Client: The target is a DUF6188 family protein from Glycomycetaceae.

Target sequence: MIDLDIEGATVEKVDNVLPVSIFTSNDWMIKIESDIHISPSIAESGVLDGEDPDTISILKESITGLEVVKVEIASSRLHLEFEGSIAIDAQSDPDFESWGVVGPYGQRIECMPGGELAVWPERPSE

Starting antibody Fv: VH: QVQLVESGGGVVQPGRSLRLSCAASGFTFSDYRMHWVRQAPGKGLEWVAVISAGSGKTYYTDSVKGRFTISRDNSKNTLYLQMNTLRAEDTAVYYCARGATPGRGSGSYYLDVWGKGTTVTVSS VL: DIQMTQSPSSLSASVGDRVTITCRASQSIVDRLNWYQQKPGKAPKLLIYAASSLQSGVPSRFSGSGSGTDFTLTISSLQPEDFATYYCQQSFSRRQTFGGGTKVEIK

Structure prediction before any mutation:
């Protein structure tokens, strides 16, 4: 597993269009197309639909400008913690790619259908 | 040989329905995501819909959502597109296409096998 | 959805010319960019996947490059059979999108 250099960065932007894309101050991007479990919950169930444009508005309000305190990948789960005790989780999807993380130098993790992770390390210098 | 053959196109009036079929052969149909892509006369390609290999999930372009239904019958190696409430702007050649994932890291929706297309014309 | 801007919309070139077509994404799509060729009256054909990987059976005069937002399809020495329209397509998201196409005409 490659090192994700995201902890300590801030959420610079949540994109205005799907797919849900979270950009950090150090040029990492987090893409989520599956359900997003958020705590403390804004929705009754604590689950946001990653394919719903309304999820974008909720995430923008909840996490923009906050520091990313923790990033954890365990099996097929992506876990993010932000300052202010806000956390989000994304799980695998049995049928489609569910979440991904993209670094500024070609680093990439993609959660494949069924939960296997595809990993690309930092690209060699040219 | 890997092959996709579409059928069911025709000329219909606005507001009517039409069902397209795509017969697949030469590969294990149930292992692959399947797509519909359309092309209006003189225009570019527009992705329409995708269905997962297990038929569990479907996704649509916004202009057809709520009107079109993609489905598949893996026992018959057949993909379907049910098109309801047809509009003039749905006039196009409709292609059936197979999603491929060759090698590690491709986990993507690129389309390596295409049918010849079937023409749908929606006019008064 | 992710917008794909393709340029030029058309071009004319002579046999043997080097041809370059560009495609720009509205956000980073990493290397999830594919190129298709479509001849008049025919279905599209996959040429290149993952930005630079050549599909089996495609002549080596075709090549792809780029990552992030800016991508290029190059035909190193244009042949008469390369008269076609070329499309880029992002496969980064479930909600796929195509570029508007580039029609290549042979003088």
């Amino acid at each position: 597993m490659i090192d994700l250099d995201i902890e300590g960065a801030t959420v610079e932007k949540v994109d205005n269009v799907l797919p849900v894309s979270i950009f950090t101050s150090n040029d990492w991007m987090i893409k989520i197309e599956s359900d997003i479990h958020i705590s403390p919950s804004i929705a009754e169930s604590g689950v946001l639909d990653g394919e719903d444009p309304d999820t974008i508005s909720i995430l923008k309000e909840s996490i923009t400008g906050l520091e990313v305190v923790k990033v954890e990948i365990a099996s097929s789960r992506l876990h993010l913690e932000f300052e202010g005790s806000i956390a989000i989780d994304a799980q695998s999807d049995p049928d489609f790619e569910s979440w991904g993380v993209v670094g500024p130098y070609g680093q990439r993790i993609e959660c494949m259908p069924g939960g296997e992770l595809a990993v690309w390390p930092e690209r060699p210098s040219e | 040989q890997v092959q996709l053959v579409e059928s069911g196109g025709g000329v219909v009036q606005p507001g009517r329905s039409l069902r397209l079929s795509c017969a697949a052969s030469g590969f294990t149909f149930s292992d692959y995501r399947m797509h519909w892509v359309r092309q209006a006369p003189g225009k570019g390609l527009e992705w329409v819909a995708v269905i997962s290999a297990g038929s569990g999930k479907t996704y649509y372009t916004d202009s057809v959502k709520g009107r079109f239904t993609i489905s598949r019958d893996n026992s018959k190696n057949t993909l379907y597109l049910q098109m309801n409430t047809l509009r003039a702007e749905d006039t196009a050649v409709y292609y059936c296409a197979r999603g491929a994932t060759p090698g590690r890291g491709s986990g993507s929706y690129y389309l390596d096998v295409w049918g010849k297309g079937t023409t749908v014309t929606v006019s008064s | 959805d992710i917008q794909m801007t393709q340029s030029p919309s058309s071009l004319s070139a002579s046999v043997g010319d080097r041809v370059t077509i560009t495609c720009r994404a509205s956000q980073s799509i990493v290397d999830r960019l594919n190129w298709y060729q479509q001849k008049p009256g025919k279905a599209p054909k996959l040429l290149i996947y993952a930005a630079s990987s050549l599909q089996s059976g495609v002549p080596s005069r075709f090549s792809g490059s780029g990552s992030g937002t800016d991508f290029t399809l190059t035909i190193s020495s244009l042949q008469p059979e390369d008269f076609a329209t070329y499309y880029c397509q992002q496969s980064f998201s479930r909600r796929q999108t195509f570029g508007g196409g580039t029609k290549v005409e042979i003088k």

Consultant: However plausible they seem, the structures and binding outcomes discussed here are computed predictions, not measurements.

Client: Numbering sequentially along each chain, what does light-chain Ser93Lys do?

Consultant: It ranks far lower. In CDR-L3, the serine rests against target Pro19 and hydrogen-bonds to target Glu33. With lysine, no reliable binding arrangement emerges. A positive charge near a glutamate sounds attractive, but the long side chain probably doesn't fit.

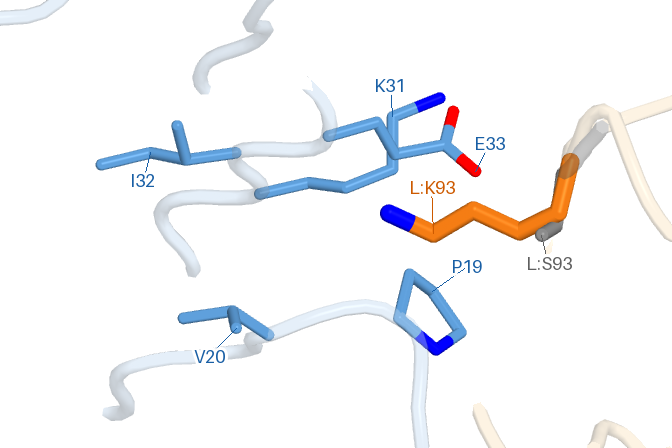
Light-chain Ser93Lys overlaid on the parent's pose near target Pro19 and Glu33, with the old side chain gray, the new one orange and target residues blue. Dashes in these pictures mark polar contacts in a single prediction; the description keeps to bonds found in a majority of the models.

Client: What about heavy-chain Ser52Ile?

Consultant: The modelled interface deteriorates sharply. This CDR-H2 serine lies against target Asp95 and Phe96, and the isoleucine candidate cannot be placed with confidence. A bulkier, branched hydrophobe may crowd that target loop.

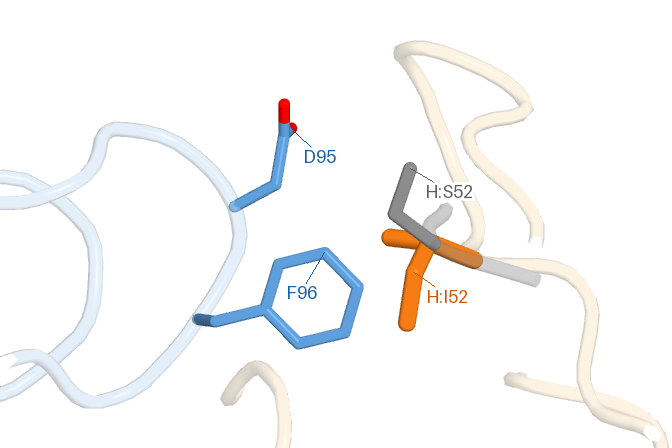
Heavy-chain Ser52Ile beside target Asp95 and Phe96.

Client: How does light-chain Phe92Leu fare?

Consultant: It ranks lower. The CDR-L3 phenylalanine contacts target Met29 and Lys31, with a backbone hydrogen bond to the latter. Leucine keeps the lysine contacts but loses the methionine, and light-chain Ser93 loses its hydrogen bond to target Glu33. The smaller side chain seems to fill the space less well.

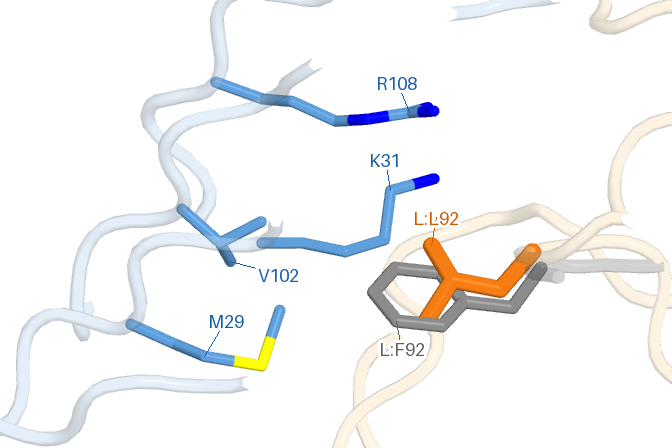
Light-chain Phe92Leu with target Met29, Lys31 and Val102.

Client: And heavy-chain Gly105Met?

Consultant: The ranking is essentially unchanged, so the parent sequence stays. This CDR-H3 glycine only grazes target Ala118, and methionine only grazes target Trp120, suggesting a position on the rim of the interface.

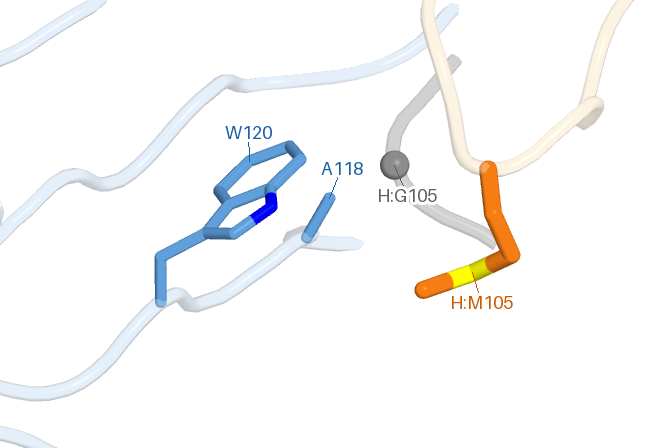
Heavy-chain Gly105Met near target Ala118 and Trp120.

Client: What happens with light-chain Arg94Met?

Consultant: That candidate ranks far lower. The CDR-L3 arginine forms salt bridges with target Glu51 and Asp93, hydrogen-bonds to the backbone of target Glu33 and Glu97, and leans on target Glu33 and Phe96. Methionine yields no dependable pose. It is long and flexible too, but lacks the charge and hydrogen-bond donors that this acidic patch appears to need.

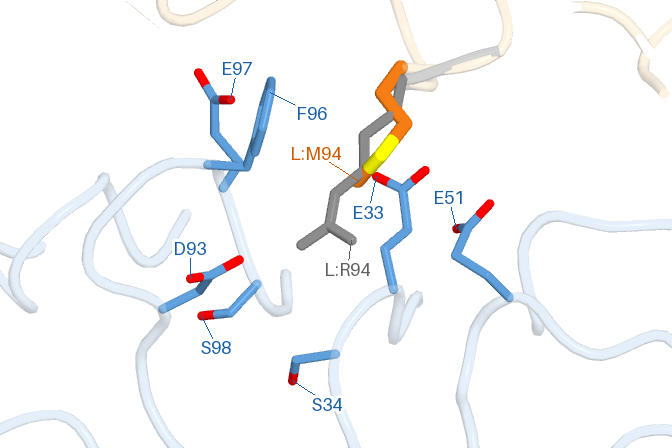
Light-chain Arg94Met among target Glu33, Glu51, Asp93 and Phe96.

Client: What does light-chain Phe92Lys give?

Consultant: A large deterioration in the modelled interface. The binding arrangement becomes too uncertain to assign new contacts. Presumably, removing the ring that covers target Met29 and putting a positive charge beside target Lys31 are both costly.

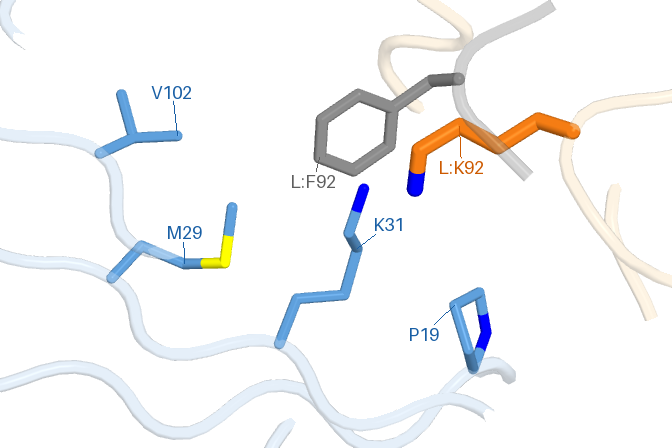
Light-chain Phe92Lys near target Pro19, Met29 and Lys31.

Client: How about light-chain Arg94Phe?

Consultant: It ranks far below the parent sequence, with no trustworthy pose. A ring might in principle stack on target Phe96, but it cannot replace arginine's salt bridges. Together with methionine, this suggests that hydrophobic bulk is not enough here.

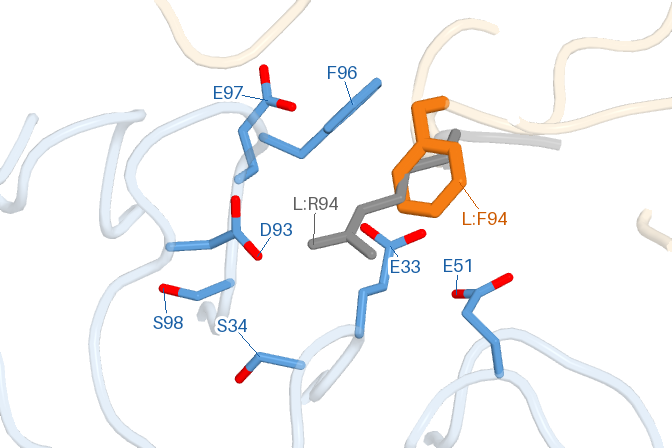
Light-chain Arg94Phe among target Glu51, Asp93, Phe96 and Glu97.

Client: And light-chain Phe92Tyr?

Consultant: This candidate ranks lower. Tyrosine preserves the packing against target Met29 and Lys31, as well as the backbone hydrogen bond, so the contacts don't explain the drop. The added hydroxyl may be poorly accommodated.

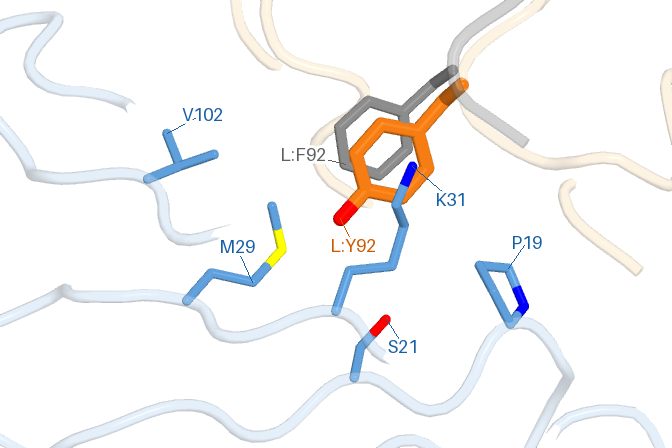
Light-chain Phe92Tyr with target Ser21, Met29 and Lys31.

Client: Where does heavy-chain Gly105Leu land?

Consultant: About level with the parent sequence, and it is not kept. Like methionine, leucine trades a glancing contact with target Ala118 for one with target Trp120. Hydrophobic side chains generally help when buried, and this one apparently buries little.

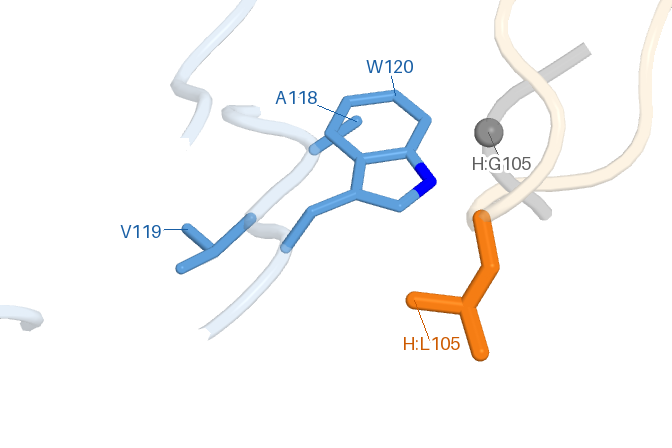
Heavy-chain Gly105Leu near target Ala118, Val119 and Trp120.

Client: What about light-chain Arg32Glu?

Consultant: The modelled interface improves. The CDR-L1 arginine sits close to target Arg108, positive against positive, whereas glutamate forms a salt bridge with it. Turning a repulsion into an attraction is the likely reason for the gain. This candidate becomes the parent sequence.

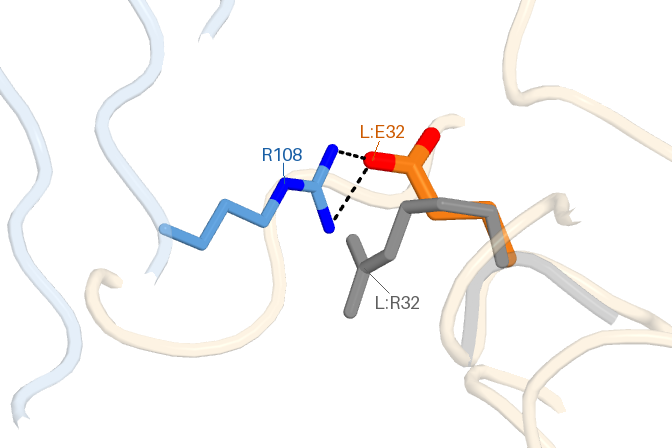
Light-chain Arg32Glu beside target Arg108.

Client: On that background, what does heavy-chain Ser106Gly do?

Consultant: It makes no appreciable difference and is not carried forward. The CDR-H3 serine brushes target Arg108 and Trp120, and glycine still brushes the tryptophan. The serine side chain seems to contribute little.

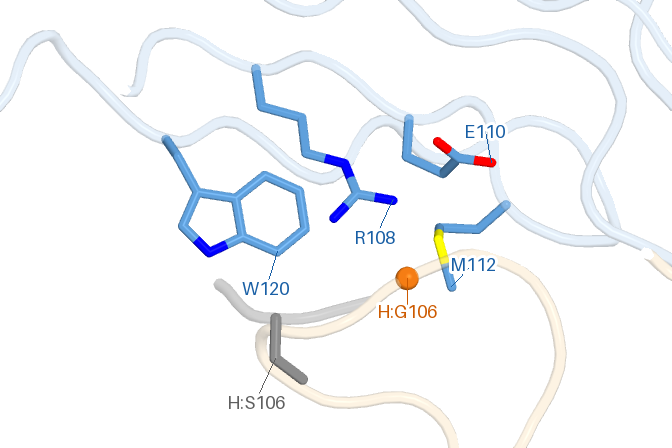
Heavy-chain Ser106Gly near target Arg108 and Trp120, with the parent overlaid on the candidate's pose.

Client: And heavy-chain Ser55Thr?

Consultant: It ranks higher. The CDR-H2 serine has no consistent contact with the target. Threonine settles against target Asp95 and hydrogen-bonds to it through both backbone and side chain, perhaps because the extra methyl group adds packing and helps orient the hydroxyl.

Elsewhere, heavy-chain Tyr109 gains packing against target Phe96. Light-chain Arg94 exchanges its salt bridge with target Asp93 for one with target Glu33, and gains packing against target Glu51, so the benefit may not be wholly local. The substitution joins light-chain Arg32Glu in the parent sequence.

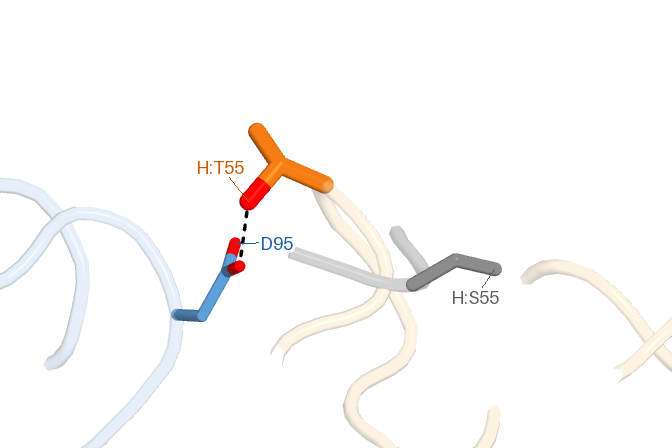
Heavy-chain Ser55Thr beside target Asp95, with the parent overlaid on the candidate's pose.

Client: How does light-chain Phe92Leu fare in this parent sequence?

Consultant: Again it ranks lower. Leucine holds on to target Lys31 but misses target Met29, and the hydrogen bond between light-chain Ser93 and target Glu33 disappears once more. The gains elsewhere do not appear to make the ring dispensable.

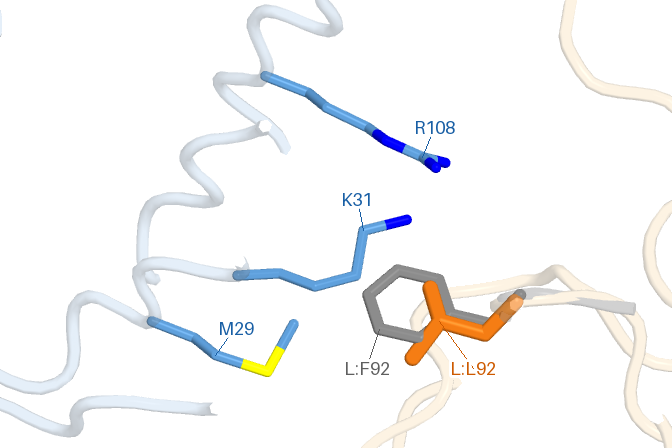
Light-chain Phe92Leu with target Met29, Lys31 and Arg108.

Client: What comes of heavy-chain Val50Phe?

Consultant: The modelled interface deteriorates severely. Both residues contact target Phe96 from CDR-H2, but with the larger one, heavy-chain Arg33, Ser52 and Tyr59 all lose their packing against it. A new hydrogen bond from heavy-chain Tyr59 to target Glu51 does not compensate. The added ring probably intrudes on the pocket that holds the target's own ring.

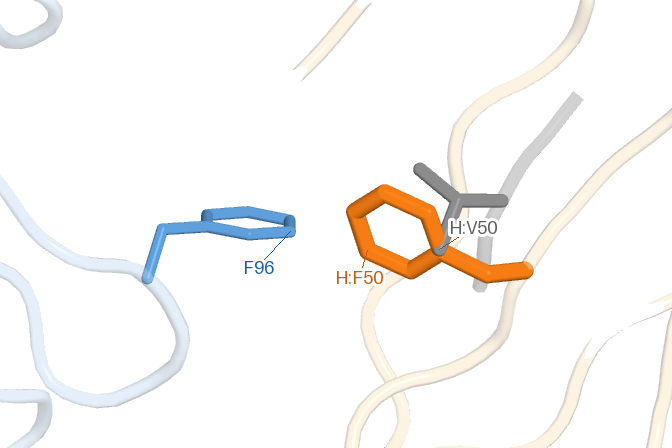
Heavy-chain Val50Phe beside target Phe96.

Client: What about light-chain Phe92His?

Consultant: It ranks below the parent sequence. Histidine keeps the contacts with target Lys31 and touches target Pro19, but gives up target Met29. Light-chain Ser93 loses its hydrogen bond to target Glu33, while light-chain Arg94 shifts a salt bridge from target Glu33 back to Asp93 and loses packing against target Glu51. A smaller, more polar ring seems a poor stand-in for phenylalanine.

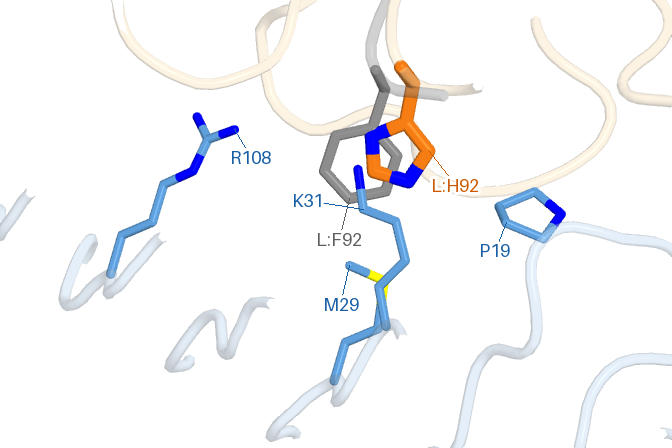
Light-chain Phe92His with target Pro19, Met29 and Lys31.

Client: And heavy-chain Tyr59Asp?

Consultant: That one ranks far lower. The CDR-H2 tyrosine lies against target Glu51 and Phe96. Aspartate loses that packing and brings a negative charge close to the glutamate, and both changes probably hurt. Light-chain Gln27 also loses a hydrogen bond to target Ser21, and light-chain Arg94 its packing against target Glu33.

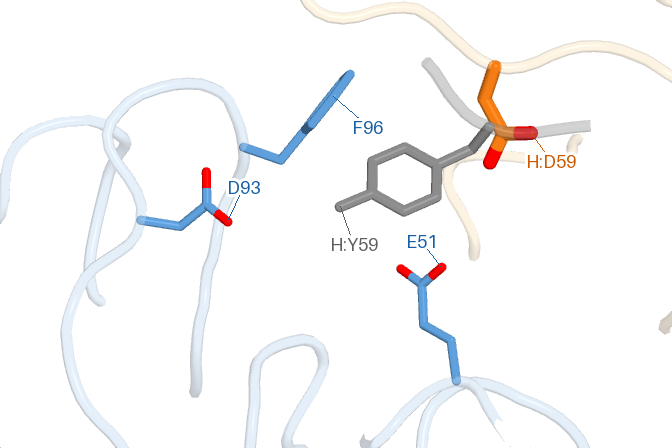
Heavy-chain Tyr59Asp near target Glu51, Asp93 and Phe96.

Client: What does heavy-chain Gly107Arg do?

Consultant: The ranking hardly moves, so the parent sequence stands. The CDR-H3 glycine scarcely reaches target Glu97, while arginine ends up near the like charge of target Arg108. Heavy-chain Lys57 and light-chain Arg94 gain contacts with target Asp93. That light-chain arginine also gains a hydrogen bond to the backbone of target Glu33, but loses its salt bridges with target Glu33 and Glu51. The gains and losses may roughly cancel.

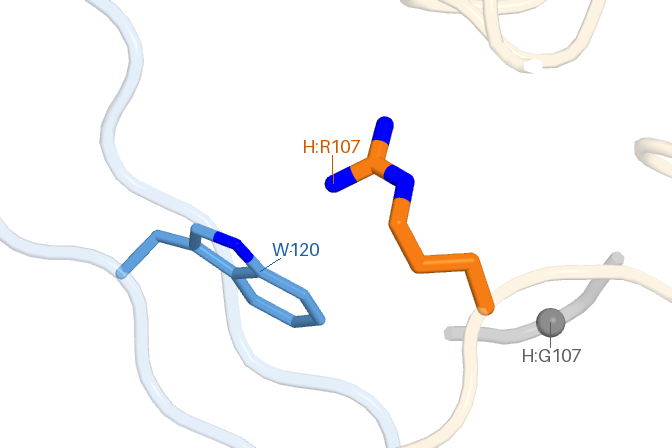
Heavy-chain Gly107Arg near target Trp120, with the parent overlaid on the candidate's pose.

Client: Which design ranks highest overall?

Consultant: The one combining light-chain Arg32Glu/heavy-chain Ser55Thr. It ranks far above the starting antibody, and its interface is predicted with confidence.

Its sequence is: VH: QVQLVESGGGVVQPGRSLRLSCAASGFTFSDYRMHWVRQAPGKGLEWVAVISAGTGKTYYTDSVKGRFTISRDNSKNTLYLQMNTLRAEDTAVYYCARGATPGRGSGSYYLDVWGKGTTVTVSS VL: DIQMTQSPSSLSASVGDRVTITCRASQSIVDELNWYQQKPGKAPKLLIYAASSLQSGVPSRFSGSGSGTDFTLTISSLQPEDFATYYCQQSFSRRQTFGGGTKVEIK

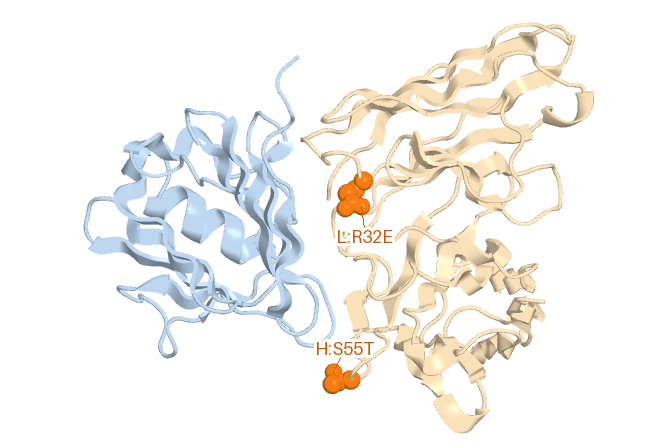
The whole final complex, with the target pale blue, the binder pale orange and the side chains of light-chain Arg32Glu/heavy-chain Ser55Thr as orange spheres.

Client: So what does this target want from a binder?

Consultant: The predictions favor a fitted pocket around target Phe96, lined by heavy-chain Arg33, Val50, Ser52, Lys57, Tyr59 and Tyr109, together with light-chain Arg94. In the heavy chain, they prefer compact side chains at 50 and 52, tyrosine over aspartate at 59, and threonine at 55 to engage target Asp95.

In the light chain, they favor arginine at 94 for the acidic patch around target Glu33 and Glu51, a small hydrogen-bonding serine at 93, and glutamate at 32 opposite target Arg108. At 92, phenylalanine against target Met29 and Lys31 outranks every alternative tried, even tyrosine.

They argue against crowding the pocket, replacing light-chain Arg94 with a hydrophobe, and placing like charges together at closely engaged positions. The substitutions tried at heavy-chain 105 to 107, on the rim, make little difference to predicted binding.